# Fitting an antibody to ribosomal protein eS17

The target is eS17, a protein of the small ribosomal subunit. Its site spans helices and loops that mix charged, polar and hydrophobic side chains.

Target sequence: MGNIRQTNIKNISERLINNYQNVFSKDFEKNKHLVTKYSTIKSKVIRNRVAGYITRRMSLKTTITE

Starting antibody Fv: VH: QVQLQQPGAELVKPGASVKLSCKASGYTFTSYSMNWVKQRPGQGLEWIGNVFPFSGNTNYNEKFKNKATLTVDTSSSTAYMQLSSLTSDDSAFYYCVRDGLTGFAYWGQGTLVTVSA VL: EIVMTQAAPSVPVTPGESVSISCRSSKSLYHEYIARFMNWFLQRPGQSPQLLIYRVSNRLSGVPDRFSGSGSETAFTLRTSRVEAEDVGVYYCMQGFQIPATFGSGTKLELK

Predicted starting complex, target first:
């Protein structure tokens, strides 16, 4: 369950990031809205997990460059 | 009511730059991307690029990345597009358009830029 | 970039007729995780473009129910039944599936 679900969240998130360059940020609430707009996800739980992954990925990117 | 207010016209000389404004009202400015669209009179529509006001992130159509610069001033809820090195090919209507869940539902009335010697 | 093709530059109609306007994309606008951003606009003379249909088939609130949209991965249709004089103008399709967003060249709906 967890490993398979985490792989699906990662795959969805990475496809959104790759398809929509410079759309997402390190702001979770904004990213939630953007995931709703740009994806086919209907589940709020999955949408929130994807937005959380993207937010962390964007924040990690900033941390790495500092 | 969502409104995007643009000046009606700008007359500019070749080689100059112009900074077009789009003042937004009736919604939370930082929640939606602002997009810019070019239309030469009697011609079709071209997407120039967008800006996300909450982050400042921009995306440009490759065709316009050396022509247009998109910025925002969140304190005044205003989006700007600067067009540089103007030529007659830049004479057109320029629209600002708010993007949201229902897409490009809210358009400004457009600014007619006329580049004339 | 994705090219949007509207093969018909104009479509003559008689008021009360039904009409279909076609648009084709150079690449599929379908992905299992990505929303299908294909939109239709009407631009009446002297006006800004007006959104009619978003995400292939969703009619924007306030748009008359005589307008409908449908489509596959690459072929899209806007239909309007019982054409009225206010429906005259240029119809544009647009994809937002991939950056840069791109518009079709437009199809002018003209009264005979």
């Amino acid at each position: 369950m967890g490993n398979i679900r985490q792989t699906n969240i990662k795959n969805i998130s990475e496809r959104l990031i790759n398809n929509y360059q410079n759309v997402f940020s390190k702001d979770f609430e904004k990213n939630k809205h953007l995931v709703t707009k740009y994806s086919t996800i209907k589940s709020k739980v999955i949408r929130n997990r994807v937005a959380g992954y993207i937010t962390r990925r964007m924040s990690l990117k900033t941390t790495i460059t500092e | 009511q969502v409104q995007l207010q643009q000046p009606g016209a700008e007359l500019v000389k070749p080689g100059a730059s112009v900074k077009l404004s789009c003042k937004a009202s009736g919604y939370t400015f930082t929640s939606y991307s602002m997009n810019w669209v070019k239309q030469r009179p009697g011609q079709g529509l071209e997407w120039i690029g967008n800006v996300f006001p909450f982050s400042g992130n921009t995306n440009y159509n490759e065709k316009f990345k050396n022509k247009a610069t998109l910025t925002v001033d969140t304190s005044s809820s205003t989006a700007y597009m600067q067009l540089s090195s103007l030529t007659s090919d830049d004479s057109a209507f320029y629209y600002c358009v708010r993007d949201g869940l229902t897409g490009f539902a809210y358009w400004g009335q457009g600014t007619l830029v006329t580049v004339s010697a | 970039e994705i090219v949007m093709t509207q093969a018909a530059p104009s479509v003559p109609v008689t008021p009360g007729e039904s009409v279909s306007i076609s648009c084709r994309s150079s690449k599929s606008l379908y992905h299992e995780y990505i929303a299908r951003f294909m939109n239709w606009f009407l631009q009446r003379p002297g006006q800004s473009p007006q959104l009619l249909i978003y995400r292939v088939s969703n009619r924007l609130s306030g748009v008359p129910d005589r307008f409908s949209g449908s489509g596959s991965e690459t072929a899209f249709t806007l239909r309007t039944s019982r054409v009225e004089a206010e429906d005259v103008g240029v119809y544009y399709c647009m994809q937002g599936f991939q950056i840069p967003a791109t518009f079709g060249s437009g199809t002018k709906l003209e009264l005979k």

Every structure here is modelled, and every outcome is a prediction rather than a measurement. H: and L: mark the antibody's heavy and light chains, unprefixed residues belong to the target, and numbering runs sequentially along each chain. Each design is built on, and compared with, the best so far: the incumbent.

## The light-chain loops and their heavy-chain partners

We begin with H:Gly100Met and L:Ala35Gly. The backbone of H:Gly100 hydrogen-bonds to Lys37, while L:Ala35 rests against Tyr38 and bonds with it backbone to backbone. Do these swaps hurt binding?

Result: Yes, predicted binding suffers badly. No reliable pose emerges. Methionine may crowd a tight turn, or glycine may loosen the light-chain loop, but we cannot separate the two.

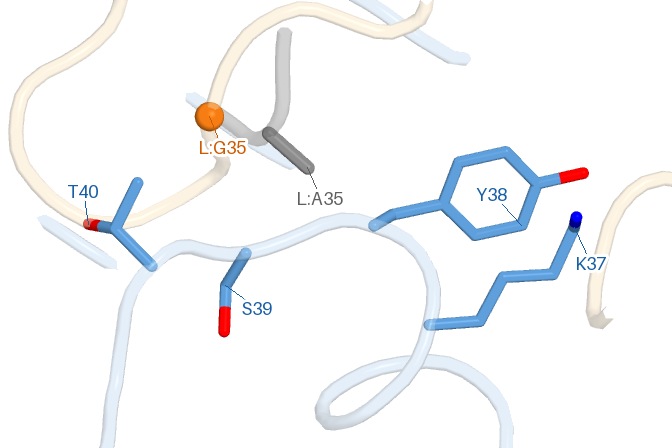
L:Ala35Gly overlaid on the incumbent's pose near Lys37, Tyr38 and Thr40, with the old side chain gray, the new orange and target residues blue. The close-ups each come from a single predicted structure, whose polar contacts are dashed; the discussion ignores those that don't recur across predictions.

Now take L:Tyr33Glu, L:Ile34Phe and L:Gly96Leu. The tyrosine touches Ile12 and Arg15 and shares a backbone hydrogen bond with Thr40, the isoleucine meets Asn19 and Tyr20, and the glycine grazes Tyr20. May I ask whether this is bad news for binding?

Result: Yes, the prediction is very bad news. The antibody cannot be placed with confidence. Lost aromatic packing or added bulk around Tyr20 could be responsible.

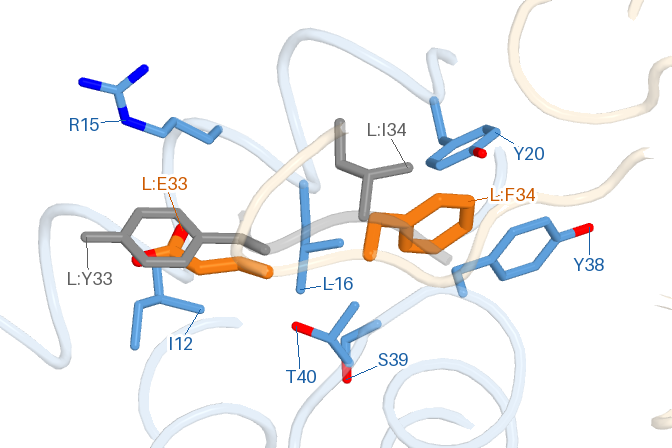
L:Tyr33Glu and L:Ile34Phe overlaid on the incumbent's pose near Ile12, Arg15 and Tyr20.

Consider H:Ser31Asp, L:His31Glu and L:Ile34Leu. The serine brushes Lys30 and His33, the histidine touches and hydrogen-bonds to Arg15, and the isoleucine lies against Asn19 and Tyr20. Does this design sacrifice binding strength?

Result: No, predicted strength improves, making this the incumbent. H:Asp31 forms a salt bridge with Lys30 and touches His33, L:Glu31 forms another with Arg15, and L:Leu34 meets Leu16 and Asn19. Elsewhere, H:Thr30 gains a hydrogen bond to Lys30, while H:Asn59 loses one to Gln21. Pairing acids with the target's bases plausibly helps, though no swap is isolated.

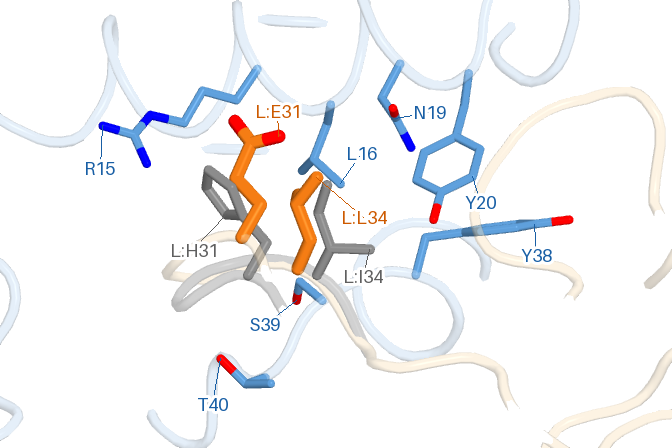
L:Ile34Leu and L:His31Glu with Arg15, Leu16, Asn19 and Tyr20.

## CDR-H2 and CDR-L3, from Asn19 to Val23

In CDR-H2, H:Phe52 lies against the hydrophobic pair Val23 and Leu34. Does H:Phe52Ile hurt binding?

Result: Yes, it severely hurts predicted binding. With no dependable pose to inspect, we can only suspect that a branched side chain cannot replace the flat ring.

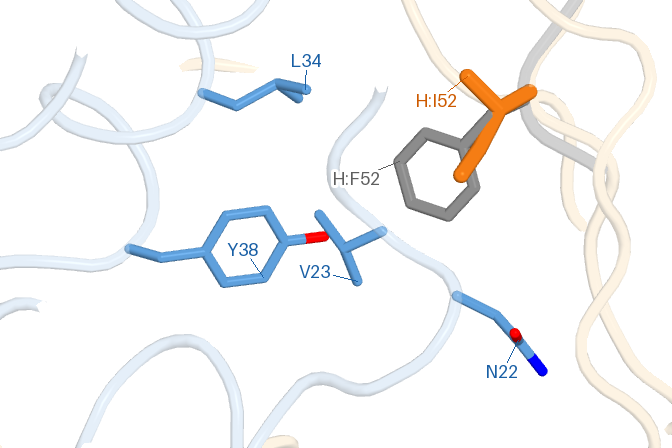
H:Phe52Ile overlaid on the incumbent's pose near Val23 and Leu34.

In CDR-L3, L:Gln98 makes no lasting contact with the target. Would you say L:Gln98Arg is bad news?

Result: No, it is good news for predicted binding, and the swap joins the incumbent. Arginine hydrogen-bonds to Asn19, probably thanks to its longer reach, although H:Tyr32 loses contact with Lys37.

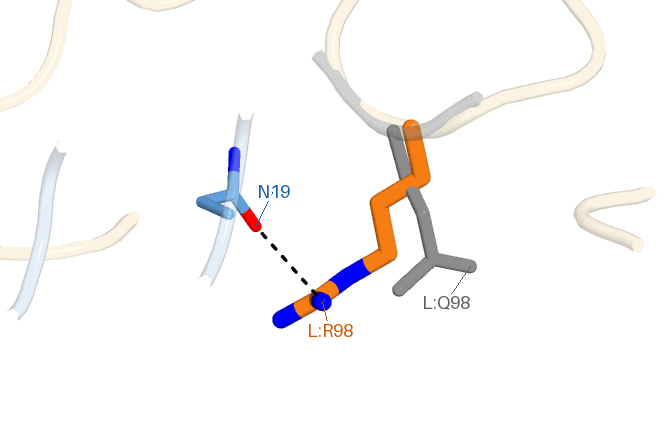
L:Gln98Arg beside Asn19.

In this new incumbent, H:Phe52 rests on Val23. Does H:Phe52Ile sacrifice strength in this setting?

Result: Yes, computed strength falls. This time there is a pose, in which isoleucine only skims Asn22 and Val23. H:Phe54 gains contact with Ser25, but H:Thr30 loses its bond to Lys30. Isoleucine seems to fill the ring's space poorly.

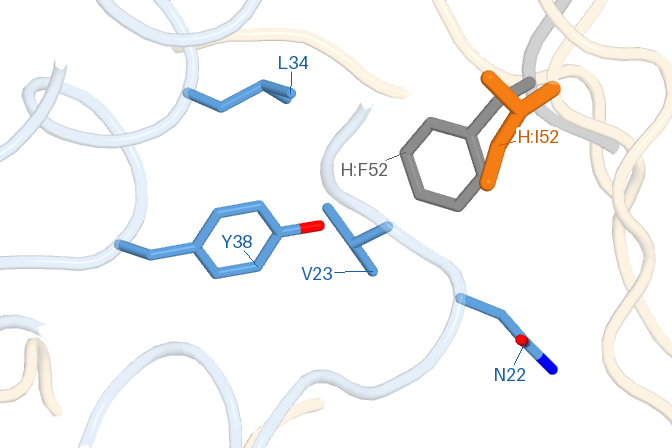
H:Phe52Ile with Asn22, Val23, Leu34 and Tyr38.

Back in CDR-L3, L:Phe97 hydrogen-bonds to Asn19 through its backbone. Does L:Phe97Asn hurt binding?

Result: Yes, modelled binding weakens. Asparagine lacks that bond and scarcely reaches Tyr20, with which L:Phe37 also loses contact. Since asparagine offers the same backbone atoms, the ring may matter by shaping the loop.

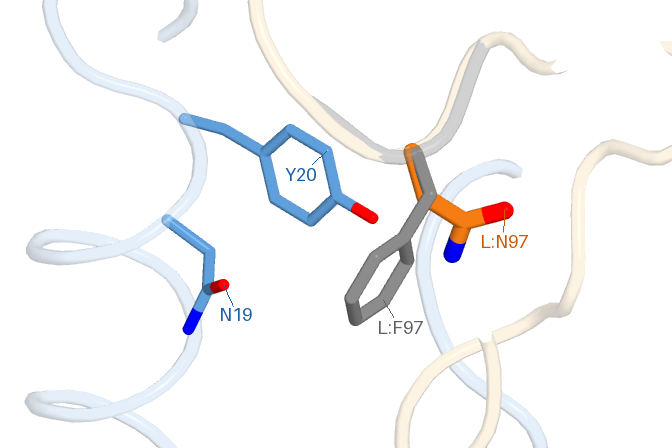
L:Phe97Asn beside Asn19 and Tyr20.

H:Phe52Met replaces the ring on Val23 with a flexible hydrophobic chain. May I ask whether that is bad news?

Result: Yes, it is bad news for predicted binding. Methionine touches Asn22 and Val23, but L:Leu34 loses Arg15 and Tyr20, and L:Phe37 loses Tyr20. Hydrophobicity alone appears insufficient, so the ring's shape may count.

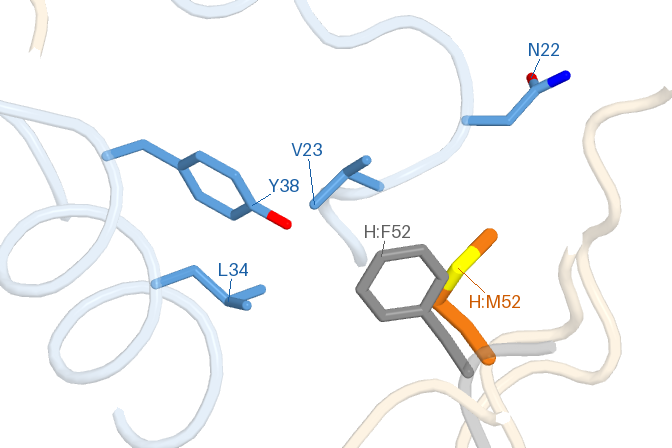
H:Phe52Met with Asn22, Val23, Leu34 and Tyr38.

## Around Lys30 and Lys37

Try H:Phe54Thr, H:Gly103Gln and L:Phe97Tyr together. H:Phe54 covers Asp27 and Lys30, H:Gly103 in CDR-H3 grazes Lys37, and the L:Phe97 backbone bonds to Asn19. Is strength sacrificed?

Result: Yes, predicted strength drops sharply. Without a trustworthy pose, contacts cannot tell us which swap is responsible.

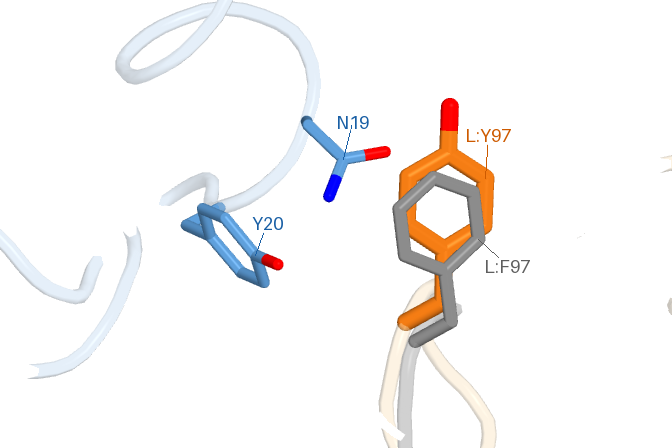
L:Phe97Tyr beside Asn19 and Tyr20.

Next come H:Asn59Gly, H:Gly100Ala and H:Gly103Arg. The asparagine hydrogen-bonds to Asn22, the H:Gly100 backbone bonds to Lys37, and H:Gly103 brushes that same lysine. Do these swaps hurt?

Result: Yes, computed binding is far worse, and the pose is uncertain. Possible causes include losing the Asn22 bond, crowding CDR-H3 and placing a positive charge beside Lys37.

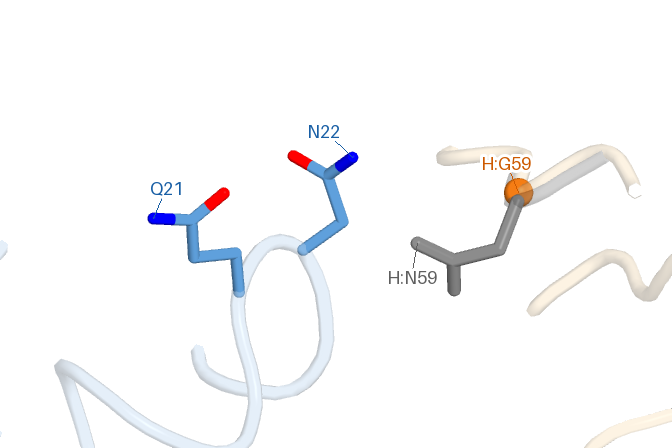
H:Asn59Gly overlaid on the incumbent's pose near Gln21 and Asn22.

H:Phe54Asp puts an acid where a ring lies across Asp27 and Lys30. Would you call that bad news?

Result: Yes, predicted binding declines. Aspartate makes a salt bridge with Lys30 and H:Phe52 gains contact with Asn22, but H:Thr30 loses its Lys30 bond. The bridge probably cannot repay the lost ring packing, and Asp27 may repel the new charge.

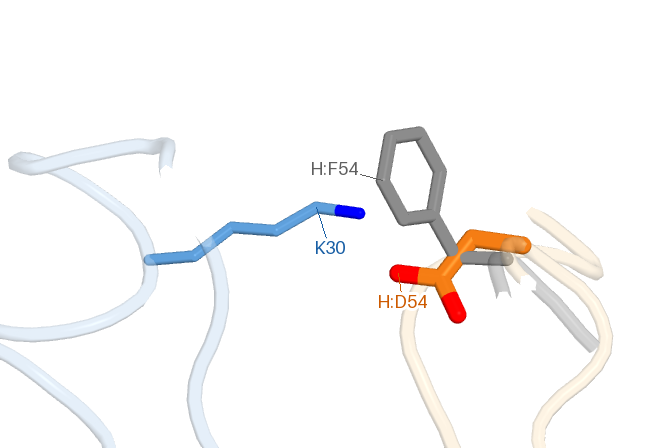
H:Phe54Asp beside Lys30, with the earlier binder overlaid on the new pose.

H:Gly103Phe adds a ring where glycine hardly reaches Lys37. Does it sacrifice strength?

Result: Yes, modelled strength is sacrificed. The ring does settle against Lys37, but H:Thr30 loses its Lys30 bond and L:Leu34 loses Arg15 and Tyr20. Bulk here may shift how the antibody sits, which would also fit the designs carrying glutamine or arginine.

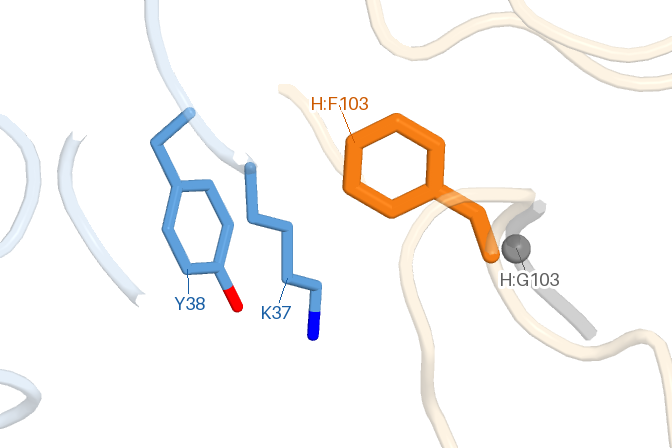
H:Gly103Phe beside Lys37 and Tyr38.

## Around His33, Tyr38 and Ser25

Consider H:Asp31Met with L:Phe37Tyr. The aspartate forms a salt bridge with Lys30 and touches His33, while the phenylalanine contacts Tyr20, Lys37 and Tyr38. Does the pair hurt binding?

Result: No, predicted binding is essentially unchanged, and the incumbent stays. Methionine lies against Lys30 and His33, and tyrosine keeps Lys37 and Tyr38 but not Tyr20. H:Leu101 gains His33, while H:Thr30 and H:Asn59 lose hydrogen bonds. New packing may offset the missing polar contacts.

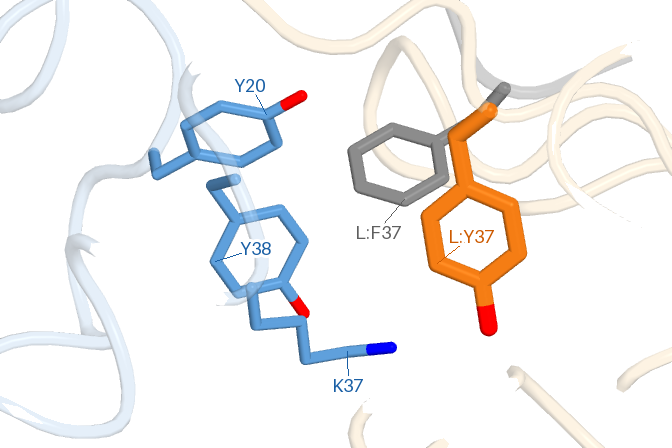
L:Phe37Tyr with Tyr20, Lys37 and Tyr38.

H:Phe52Tyr adds a hydroxyl to the ring resting on Val23. May I ask whether this is bad news?

Result: No, the prediction is neither good nor bad, so the swap is not kept. Tyrosine retains Val23 and hydrogen-bonds to Tyr38. H:Tyr32 regains Lys37, while L:Leu34 and L:Phe37 lose Tyr20. Set beside isoleucine and methionine, this suggests that the aromatic ring is what matters.

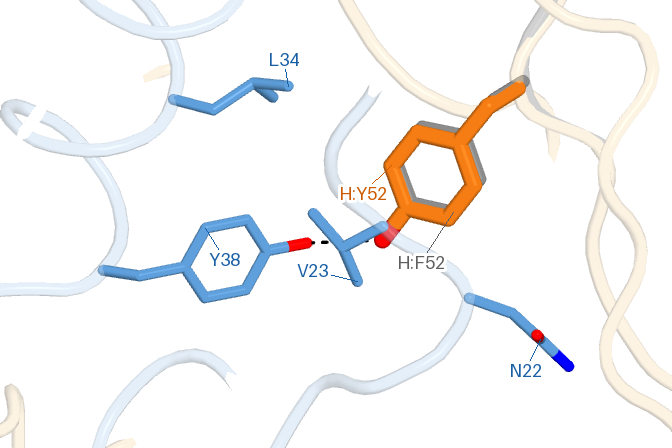
H:Phe52Tyr with Asn22, Val23, Leu34 and Tyr38.

H:Tyr32Asp in CDR-H1 and H:Ser55Thr in CDR-H2 replace two residues without persistent target contacts. Do they sacrifice strength?

Result: No, predicted strength improves, and both enter the incumbent. H:Asp32 hydrogen-bonds to His33, which H:Leu101 now touches, and H:Thr55 and H:Phe54 both meet Ser25. The broader heavy-chain footprint probably helps, though neither swap can claim sole credit. L:Phe37 loses Tyr20 and L:Phe97 loses its Asn19 bond, so those contacts appear dispensable.

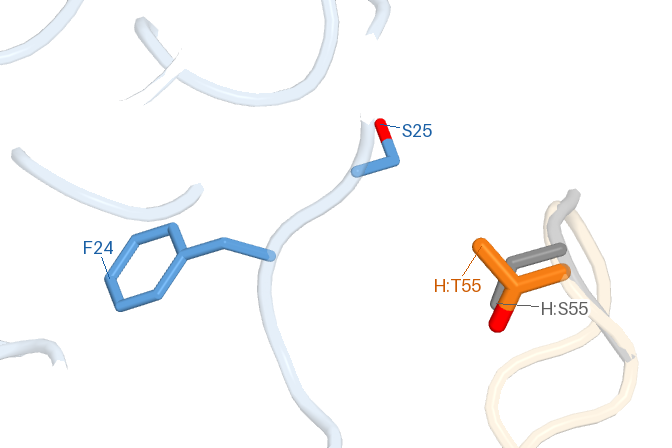
H:Ser55Thr beside Phe24 and Ser25.

## The whole interface

This incumbent is the overall best, predicted to bind far better than the start. It carries H:Ser31Asp, H:Tyr32Asp, H:Ser55Thr, L:His31Glu, L:Ile34Leu and L:Gln98Arg.

Final sequence: VH: QVQLQQPGAELVKPGASVKLSCKASGYTFTDDSMNWVKQRPGQGLEWIGNVFPFTGNTNYNEKFKNKATLTVDTSSSTAYMQLSSLTSDDSAFYYCVRDGLTGFAYWGQGTLVTVSA VL: EIVMTQAAPSVPVTPGESVSISCRSSKSLYEEYLARFMNWFLQRPGQSPQLLIYRVSNRLSGVPDRFSGSGSETAFTLRTSRVEAEDVGVYYCMQGFRIPATFGSGTKLELK

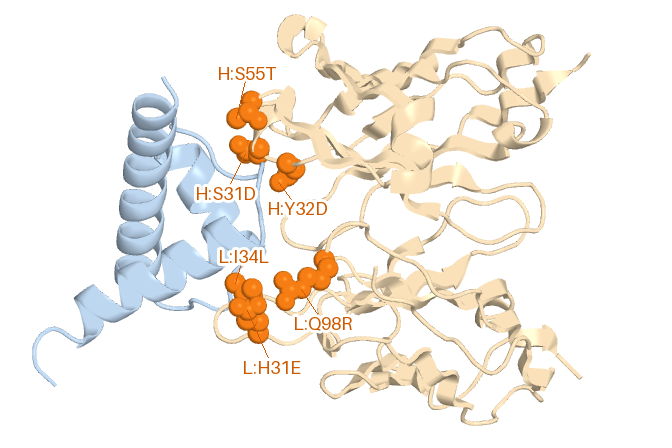
The final complex, with the target pale blue, the binder pale orange and side chains that differ from the start as orange spheres.

So what does eS17 want? The predictions favor acids facing Arg15, Lys30 and His33 (L:Glu31, H:Asp31 and H:Asp32), leucine at L:34 against Leu16, and threonine at H:55 against Ser25. These arrive in groups, and methionine at H:31 is tolerated in one pairing. Only L:Arg98, a long hydrogen-bond donor reaching Asn19, shows a gain on its own.

They also favor aromatic rings at H:52 on Val23, at H:54 over Asp27 and Lys30, and at L:97. Retained from the start are H:Asp99, H:Gly100 and H:Leu101 around Lys37, and L:Tyr33, L:Ala35 and L:Phe37 along Lys37 to Thr40, although none is tested alone.

The predictions argue against trading those three rings for aliphatic or small polar side chains, against bulk at H:103 and, less certainly, against enlarging H:Gly100. A new contact, even a salt bridge, must be weighed against the packing it displaces.